# Designing a minibinder for a Pseudomonas conjugative element protein

The target is an integrating conjugative element protein from Pseudomonas, or possibly one domain of it. Its site is a largely hydrophobic patch of strands, loops and helices, bordered by charged side chains. The binder is a helical miniprotein of 86 residues.

Target sequence: MRLSYAWVFAILALNCNGSFAEDPKLQYAEARYSEDDMLPVRTTALSPGSVQRRTMNAAGLPAFFLIGDDDRSRIWLKQRLPQLTKLKATGLVVNVESKSALVNLRQMAPGLTLSPVSADDLANRLDLRHYPVLITARSIEQ

Starting binder: NEKKKVLEIIEEILKKTDEEDFDEEKSLKQLEPVYEFLKNFKGDEAIVISLYILVVIILRSLQEKDYKMAKEQFKKFMERFKKINQ

This is the structural model for those sequences.
């Protein structure tokens, strides 16, 4: 459990260059790789809500979806599980408070990857404000 | 310049995934410059988004020791990354 997404989280969360003034890399490397240390994950740009379907033209984009640990996300995940499984879609858990919430979401979606990731940069690039949402090469849809 | 550095990093990690003593922690550290490049990159939004998702898949595959999946996704990453205009 010491290997984690900590530095992926740091890259996806912020666009900043001057974060490492002292010798934080030595301490950072030892602690960075635990998924528990990444929690809570927050994405300020996104909240639960409605997403209007729109067309994509992004050939080769892997299918992925964004969810949080809220009830709207849980209902959606349950309803869409067959579609998400068929697509082999990757799940980004973009707002999640705790390890137990993350474990509960993973139990609802056996066979899918659910990774805790701050997605402010993705949200801005995709002009998204809400989740749950499925993104494919051809569409953004709820 | 920096694009070539990123490609060299990915190629090196791909070679190491075939080794019995593959070190996941080392590979994760080697990916740090890749993440900094993507974070600072402007333009080609569809390609950049796909590269972010490929990195998420790769990291999870390495953690689960699914090196076949990791290699497949690294190859897709390289194909896409070569197309970005730097």
């Amino acid at each position: 459990m010491r290997l984690s997404y900590a530095w992926v989280f740091a890259i996806l969360a912020l666009n900043c260059n001057g974060s490492f003034a002292e010798d934080p890399k030595l301490q950072y490397a030892e602690a960075r790789y635990s998924e528990d240390d990444m929690l809570p994950v927050r994405t300020t740009a996104l909240s639960p809500g409605s997403v209007q379907r729109r067309t994509m033209n992004a050939a080769g984009l892997p299918a992925f979806f964004l969810i949080g640990d809220d009830d709207r996300s849980r209902i959606w995940l349950k309803q869409r599980l067959p579609q998400l499984t068929k697509l082999k879609a990757t799940g980004l858990v973009v707002n999640v408070e705790s390890k137990s919430a993350l474990v509960n979401l993973r139990q609802m979606a056996p066979g899918l990857t659910l990774s805790p990731v701050s997605a402010d940069d993705l949200a801005n690039r995709l002009d998204l404000r809400h989740y749950p949402v499925l993104i494919t090469a051809r569409s953004i849809e709820q | 310049n920096e694009k070539k550095k990123v490609l060299e990093i990915i190629e090196e990690i791909l070679k190491k995934t075939d080794e019995e003593d593959f070190d996941e922690e080392k590979s994760l550290k080697q990916l740090e410059p890749v993440y900094e490049f993507l974070k600072n990159f402007k333009g080609d939004e569809a390609i950049v988004i796909s590269l972010y998702i490929l990195v998420v898949i790769i990291l999870r595959s390495l953690q689960e020791k699914d090196y076949k999946m990791a290699k497949e996704q690294f190859k897709k990453f390289m194909e896409r990354f070569k197309k970005i205009n730097q």

The binder's third helix initially lies across the target's Leu61, Pro62, Phe64, Leu92 and Leu122, with the target's Asp121 and Arg125 at one edge and Glu35 at another. All structures and outcomes here are predictions, with no measured affinity behind them. Each step makes substitutions in the working design, the best binder so far, and is judged against it.

## Helices 2 and 3 near the target's Arg125

Up, down or flat: where does predicted binding go with E45Y and Y52M?

Result: Far down. In helix 3, the binder's Glu45 forms a salt bridge with the target's Arg125, while Tyr52 hydrogen bonds to the target's Asp121 and rests against Leu122. The variant cannot be placed reliably. Removing both polar links may be the cause, though their shares cannot be separated.

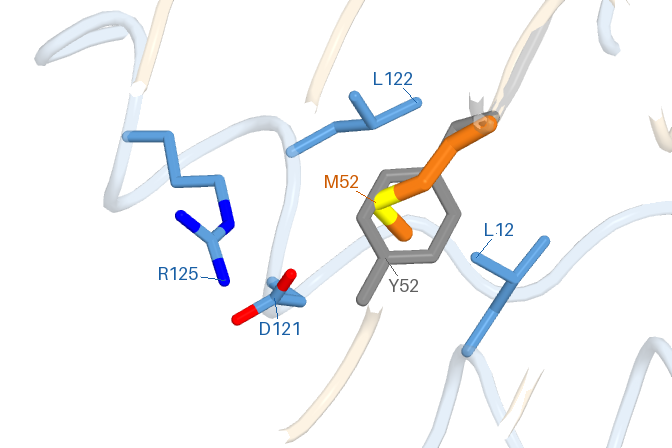
Y52M overlaid on the earlier pose near the target's Asp121, Leu122 and Arg125, with the old side chain gray, the new one orange and target residues blue. These views use one predicted model apiece and draw its polar contacts as dashes; the discussion ignores those that don't recur across predictions.

Is L31D bad news for binding?

Result: Yes, predicted binding suffers. The binder's Leu31, in helix 2, only grazes the target's Trp7. Aspartate makes no lasting contact, and the binder adopts a different pose. So small a lost contact explains little, but aspartate may unsettle the helix.

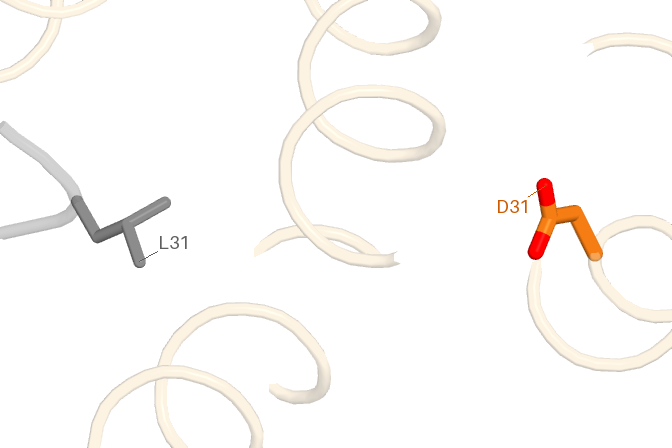
L31D, with the old binder overlaid on the new pose and no target residue near enough to draw.

If I order the K39L variant, should I expect better or worse binding?

Result: Far worse, by prediction. The binder's Lys39, in helix 2, just brushes the target's Arg125, yet leucine leaves the complex without a dependable pose. The contacts do not explain a loss this large.

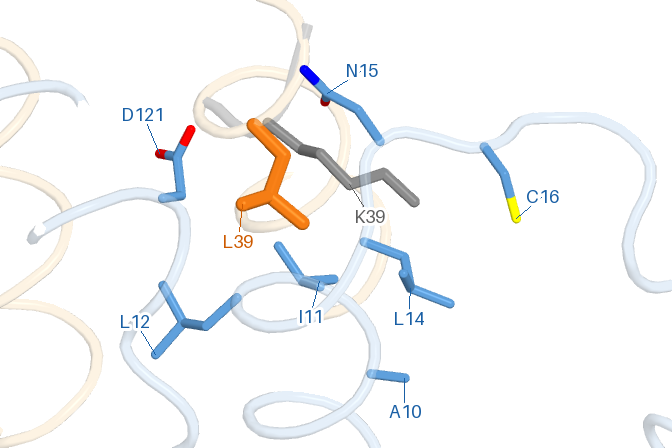
K39L overlaid on the earlier pose, near the target's Ile11, Leu14 and Asp121.

## The two ends of helix 3 and their neighbors

If A46Y is the only difference, does binding stay the same?

Result: No, it is predicted to increase. Early in helix 3, the binder's Ala46 reaches only the target's Ala58. Tyrosine spans Met56, Asn57 and Ala58 of that loop, and the binder's Tyr52 gains contact with the target's Asp121. The larger ring probably covers surface that alanine leaves open. A46Y joins the working design.

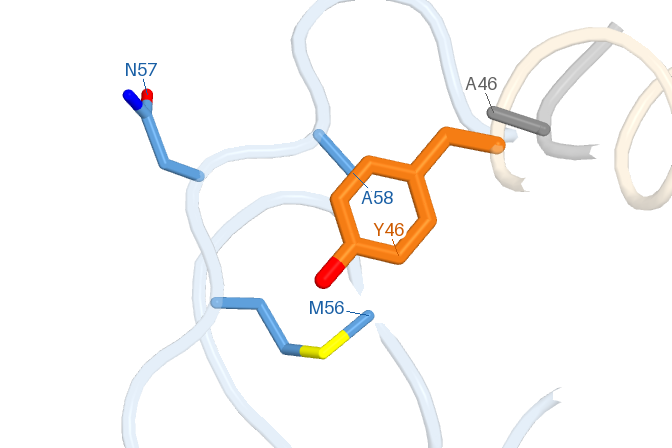
A46Y beside the target's Met56, Asn57 and Ala58.

Do E36L and R60E send predicted binding up, down or neither?

Result: Neither. The binder's Arg60 pairs with the target's Glu35 but also sits near the like-charged Arg106. Glutamate gives up both, keeps contact with the target's Thr113 and hydrogen bonds to Ser115. In helix 2, Leu36 meets the target's Leu14, where Glu36 had no stable partner. The pose shifts, and gains and losses appear to cancel. Neither substitution is kept.

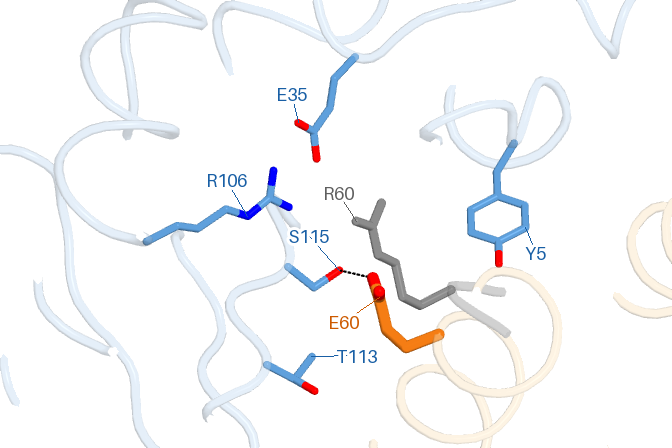
R60E among the target's Glu35, Arg106, Thr113 and Ser115.

Do E24K and I53N spell trouble for binding?

Result: Yes, predicted binding falls sharply, and no convincing pose emerges. The binder's Glu24 has only a glancing contact with the target's Arg32, whereas Ile53 nestles against the target's Pro62 and Phe64. A polar amide in that greasy spot is the likelier culprit, although the charge reversal could contribute.

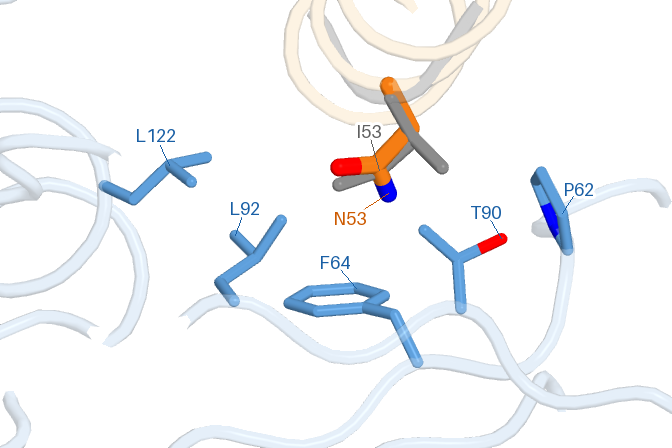
I53N overlaid on the earlier pose, near the target's Pro62, Phe64 and Thr90.

Would ordering K39S get me a stronger or weaker binder?

Result: Neither, as predicted binding is about the same. In the working design, the backbone of Lys39 hydrogen bonds to the target's Arg125. Serine only skims the target's Asp121 and Arg125 in a shifted pose, and is not kept. Lysine itself therefore seems dispensable. The earlier loss with leucine may reflect a preference for polar residues here.

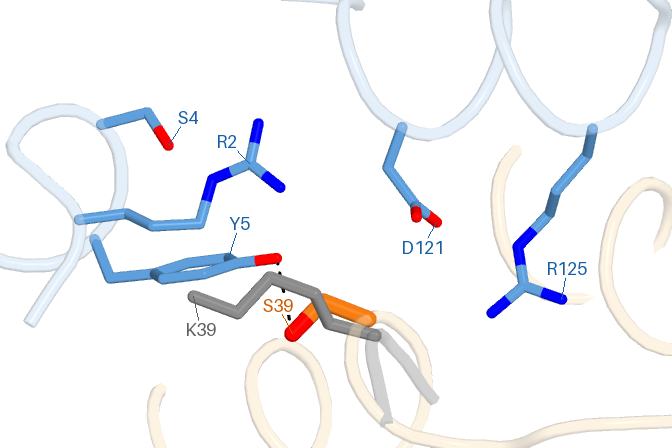
K39S near the target's Asp121 and Arg125.

With only E25N and Y46L changed, does binding hold steady?

Result: Yes, it is predicted to. The binder's Leu46 retains just Ala58 of the three target residues that tyrosine covers. In helix 2, Asn25 trades Glu25's faint contact with the target's Arg32 for a firmer one with Tyr33. Leucine may be bulky enough, or Asn25 may compensate. The working design keeps Glu25 and Tyr46.

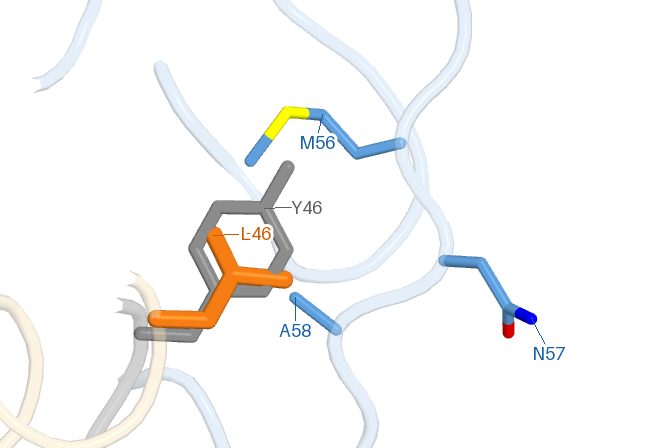
Y46L beside the target's Met56, Asn57 and Ala58.

Up, down or flat: what is predicted for Y46G with Q63Y?

Result: Down. The binder's Gly46 hardly reaches the target's Ala58 and Leu61. Late in helix 3, Tyr63 keeps Gln63's contact with the target's Tyr33, adds Ser34 and hydrogen bonds to the backbone of Glu35. However, the pose shifts and the binder's Tyr52 loses its bond to the target's Asp121. Lost bulk at position 46 plausibly outweighs the gains.

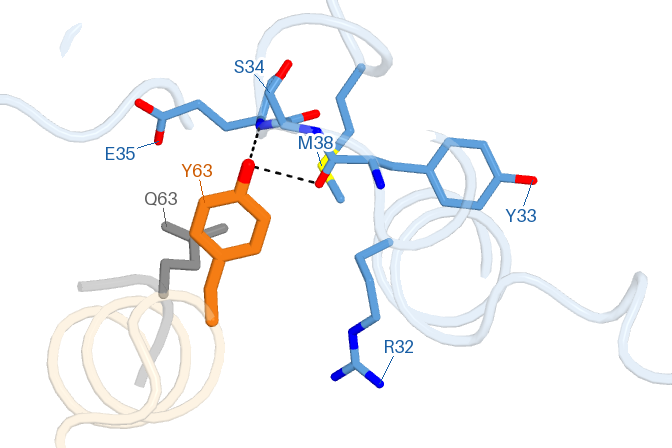
Q63Y beside the target's Tyr33, Ser34 and Glu35.

Are L54Y and Q63M bad news for binding?

Result: No, good news: predicted binding rises. The binder's Leu54 has no regular partner, but tyrosine reaches the target's Pro62, and aromatic rings often stack well against proline. Met63 gives up glutamine's contact with the target's Tyr33 and lightly touches Leu12 and Glu35. The binder's Ser50 also leaves the target's Leu61 and Pro62. Tyr54 is an appealing explanation, but it is not tested alone. Both substitutions are carried forward.

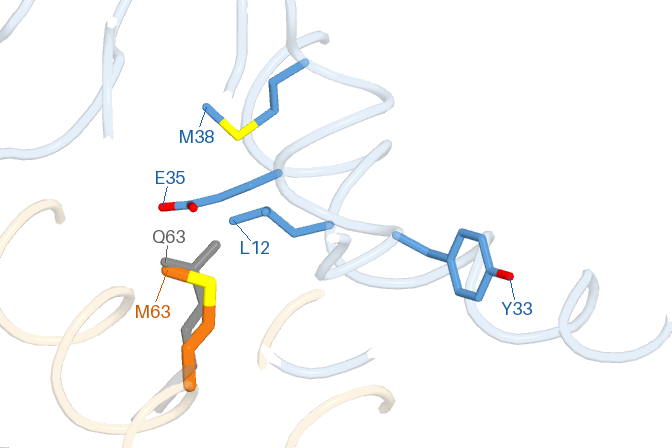
Q63M near the target's Leu12, Tyr33 and Glu35.

## The middle of helix 3 and adjacent helix 2

Should I expect better or worse binding if I order V48S with Y54V?

Result: Much worse, in the prediction. The binder's Val48 lies against the target's Arg125, and serine hydrogen bonds to it instead. Val54 no longer reaches the target's Pro62. As the pose shifts, the binder loses its hydrogen bonds from Phe41 to the target's Arg125 and from Tyr52 to Asp121. One new polar contact apparently cannot offset all this.

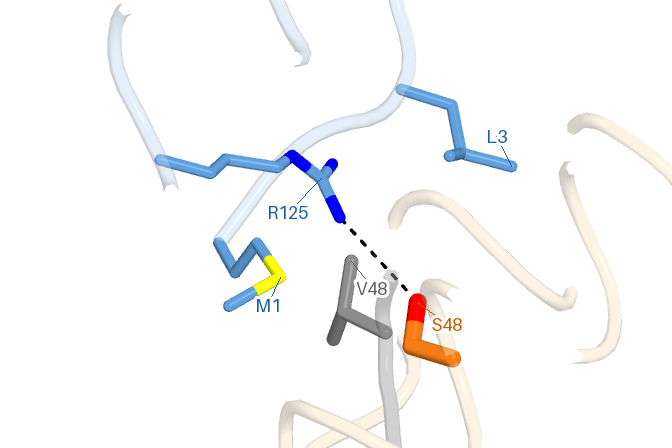
V48S beside the target's Arg125.

If I49Q and L59V are the only differences, is binding unchanged?

Result: No, a steep drop is predicted, with no trustworthy pose. The binder's Ile49 sits among the target's Leu61, Phe64, Leu122, Arg125 and Leu126, while Leu59 contacts only the target's Phe9. Burying a polar glutamine in that mostly hydrophobic pocket is the more probable cause.

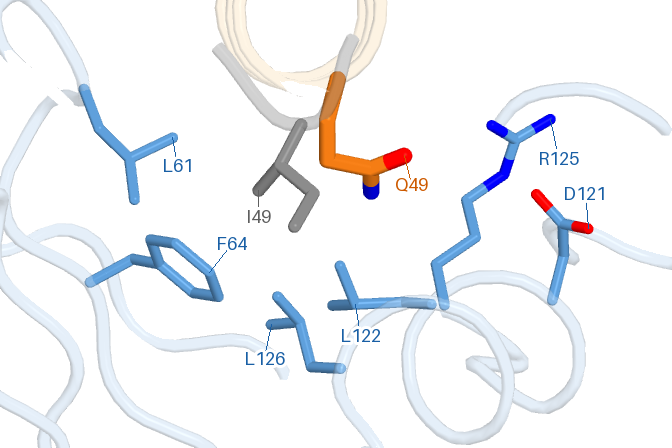
I49Q among the target's Leu61, Phe64, Leu122, Arg125 and Leu126.

Is predicted binding up, down or flat with Y35I and V55W?

Result: Flat. At this stage, neither tyrosine nor isoleucine at binder position 35 holds a target contact. Trp55 reaches the target's Trp7, which Val55 does not, while the binder's Tyr46 loses the target's Asn57. The added aromatic contact brings no evident net benefit, and the pair is set aside.

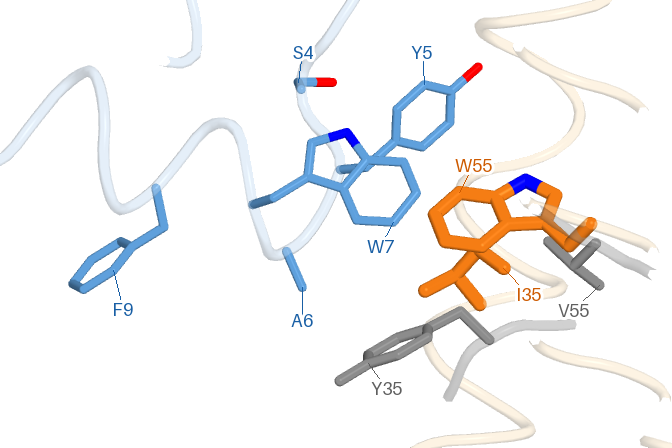
Y35I and V55W, with the target's Tyr5, Trp7 and Phe9.

Do E36K and Y52A hurt binding?

Result: Yes, predicted binding declines. Binder position 36 stays clear of the target with either charge. Ala52 loses tyrosine's hydrogen bond to the target's Asp121 and its contacts with Leu122 and Arg125, and the pose shifts. This suggests that Tyr52 matters, consistent with the earlier loss involving methionine there.

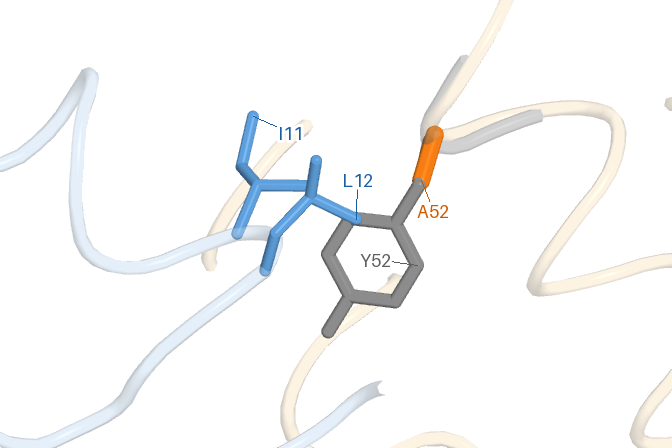
Y52A, with the old binder overlaid on the new pose, near the target's Ile11 and Leu12.

I am considering ordering I49F. Does it bind better or worse?

Result: Predicted binding is far worse. The binder's Phe49 keeps the target's Leu122, Arg125 and Leu126 but loses isoleucine's contacts with Leu61 and Phe64. The pose shifts, breaking the backbone bonds from the binder's Leu38 and Phe41 to the target's Arg125, along with Tyr52's bond to Asp121. The pocket seems to need a particular shape as well as hydrophobicity.

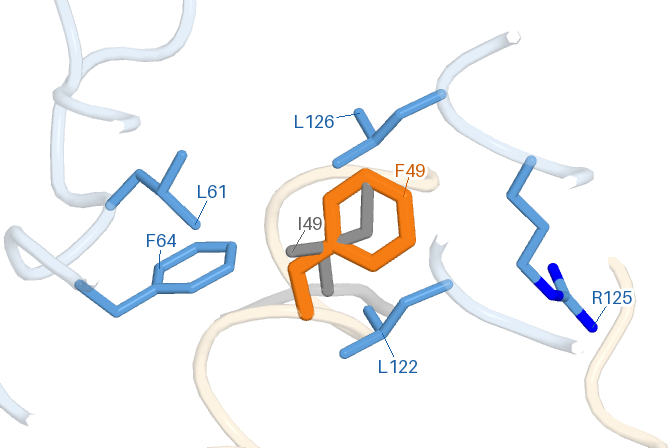
I49F among the target's Leu61, Phe64, Leu122, Arg125 and Leu126.

## Helix 1 and the charged borders of the site

With E12S and F37G as the only changes, does binding remain the same?

Result: No, it is predicted to increase. Neither binder position, in helices 1 and 2 respectively, keeps a target contact before or after. The pose shifts, letting the binder's Tyr35 hydrogen bond to the backbone of the target's Ser118 and Lys39 lean against Asp121, while Tyr46 loses the target's Asn57. The benefit seems indirect and cannot be assigned to either substitution. Both enter the working design.

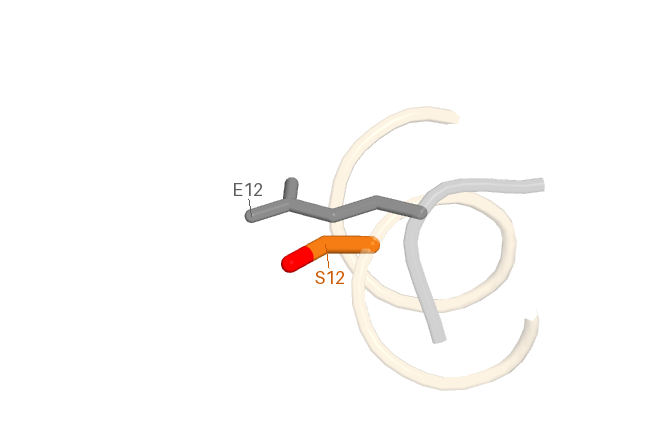
E12S, with no target residue close enough to draw.

Up, down or flat: how do L38D and R60H affect predicted binding?

Result: Sharply down. The binder's Asp38 loses the backbone bond that Leu38 makes to the target's Arg125. His60 still touches the target's Thr113 but lacks arginine's salt bridge to Glu35. The pose shifts, and the binder's Tyr35 and Tyr52 both lose their hydrogen bonds. Since an earlier variant tolerates losing that salt bridge, L38D is the stronger suspect.

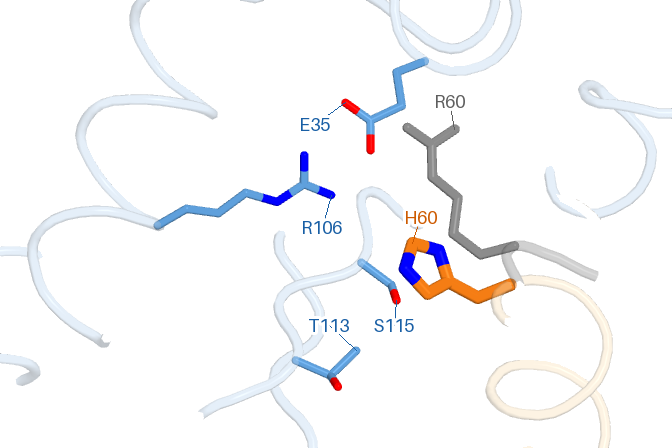
R60H, with the old binder overlaid on the new pose, near the target's Glu35, Arg106 and Thr113.

Are K15E and F41L bad news for binding?

Result: Yes, predicted binding suffers. Binder position 15, in helix 1, is away from the target with either residue. In the loop before helix 3, Leu41 preserves Phe41's backbone bond to the target's Arg125. Only the contact between the binder's Glu25 and the target's Arg32 disappears, leaving the decline largely unexplained.

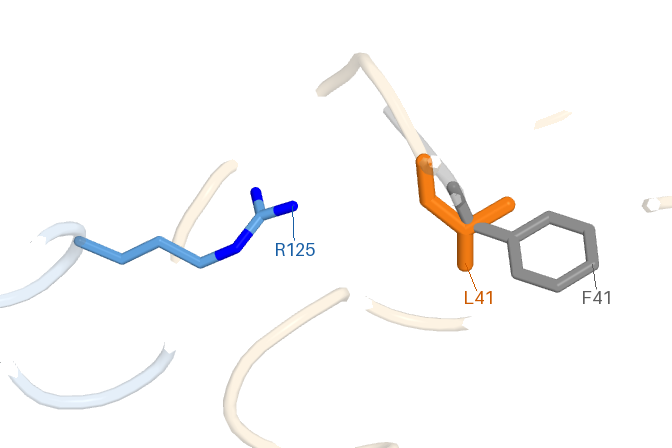
F41L beside the target's Arg125.

Would an order for K5Q with E45D bring better or worse binding?

Result: Neither, since predicted binding is about the same. Binder position 5, in helix 1, stays off the interface. Asp45 retains glutamate's salt bridge to the target's Arg125 and also rests against it, while the binder's Ile49 loses the target's Leu122. Either acid appears to serve, and the pair is not adopted.

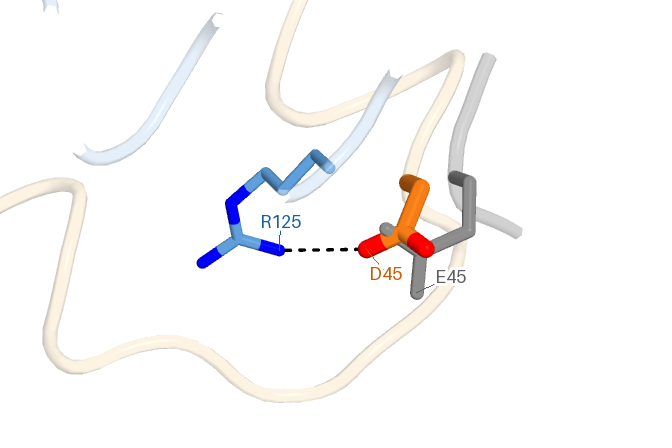
E45D beside the target's Arg125.

## What this target wants from a binder

The best design carries E12S, F37G, A46Y, L54Y and Q63M. It is predicted to bind far better than the starting binder, with a confidently modelled interface.

Final binder: NEKKKVLEIIESILKKTDEEDFDEEKSLKQLEPVYEGLKNFKGDEYIVISLYIYVVIILRSLMEKDYKMAKEQFKKFMERFKKINQ

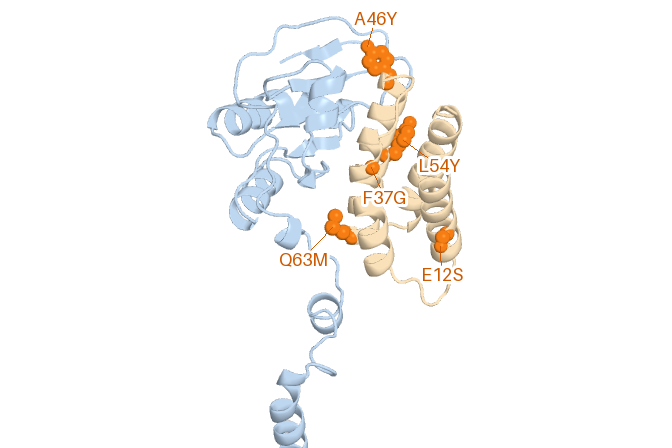
The final complex, with the target pale blue, the binder pale orange and side chains that differ from the start as orange spheres.

The predictions favor a hydrophobic center on binder helix 3, with Ile49 in the pocket around the target's Leu61, Phe64 and Leu122, and Ile53 against Pro62 and Phe64. Beside it, they favor bulk at binder position 46, where tyrosine gives the only gain traced to a single substitution. Tyr54 against the target's Pro62 also appears helpful, though that evidence comes from paired changes.

At the charged border, the favored designs surround the target's Arg125 with an acid at binder position 45, Val48, and the backbones of Leu38 and Phe41. The binder's Tyr52 hydrogen bonds to the target's Asp121, a link lost in several weaker predicted binders. Binder position 60 seems more flexible, with glutamate tolerated in one paired change.

The predictions argue against phenylalanine at binder position 49, aspartate at 31 and leucine at 39. Less directly, they discourage polar residues at 49 and 53, glycine at 46, aspartate at 38 and removal of Tyr52. Extra peripheral contacts do not reliably improve predicted binding, especially when a shift in pose breaks the bonds to the target's Asp121 and Arg125.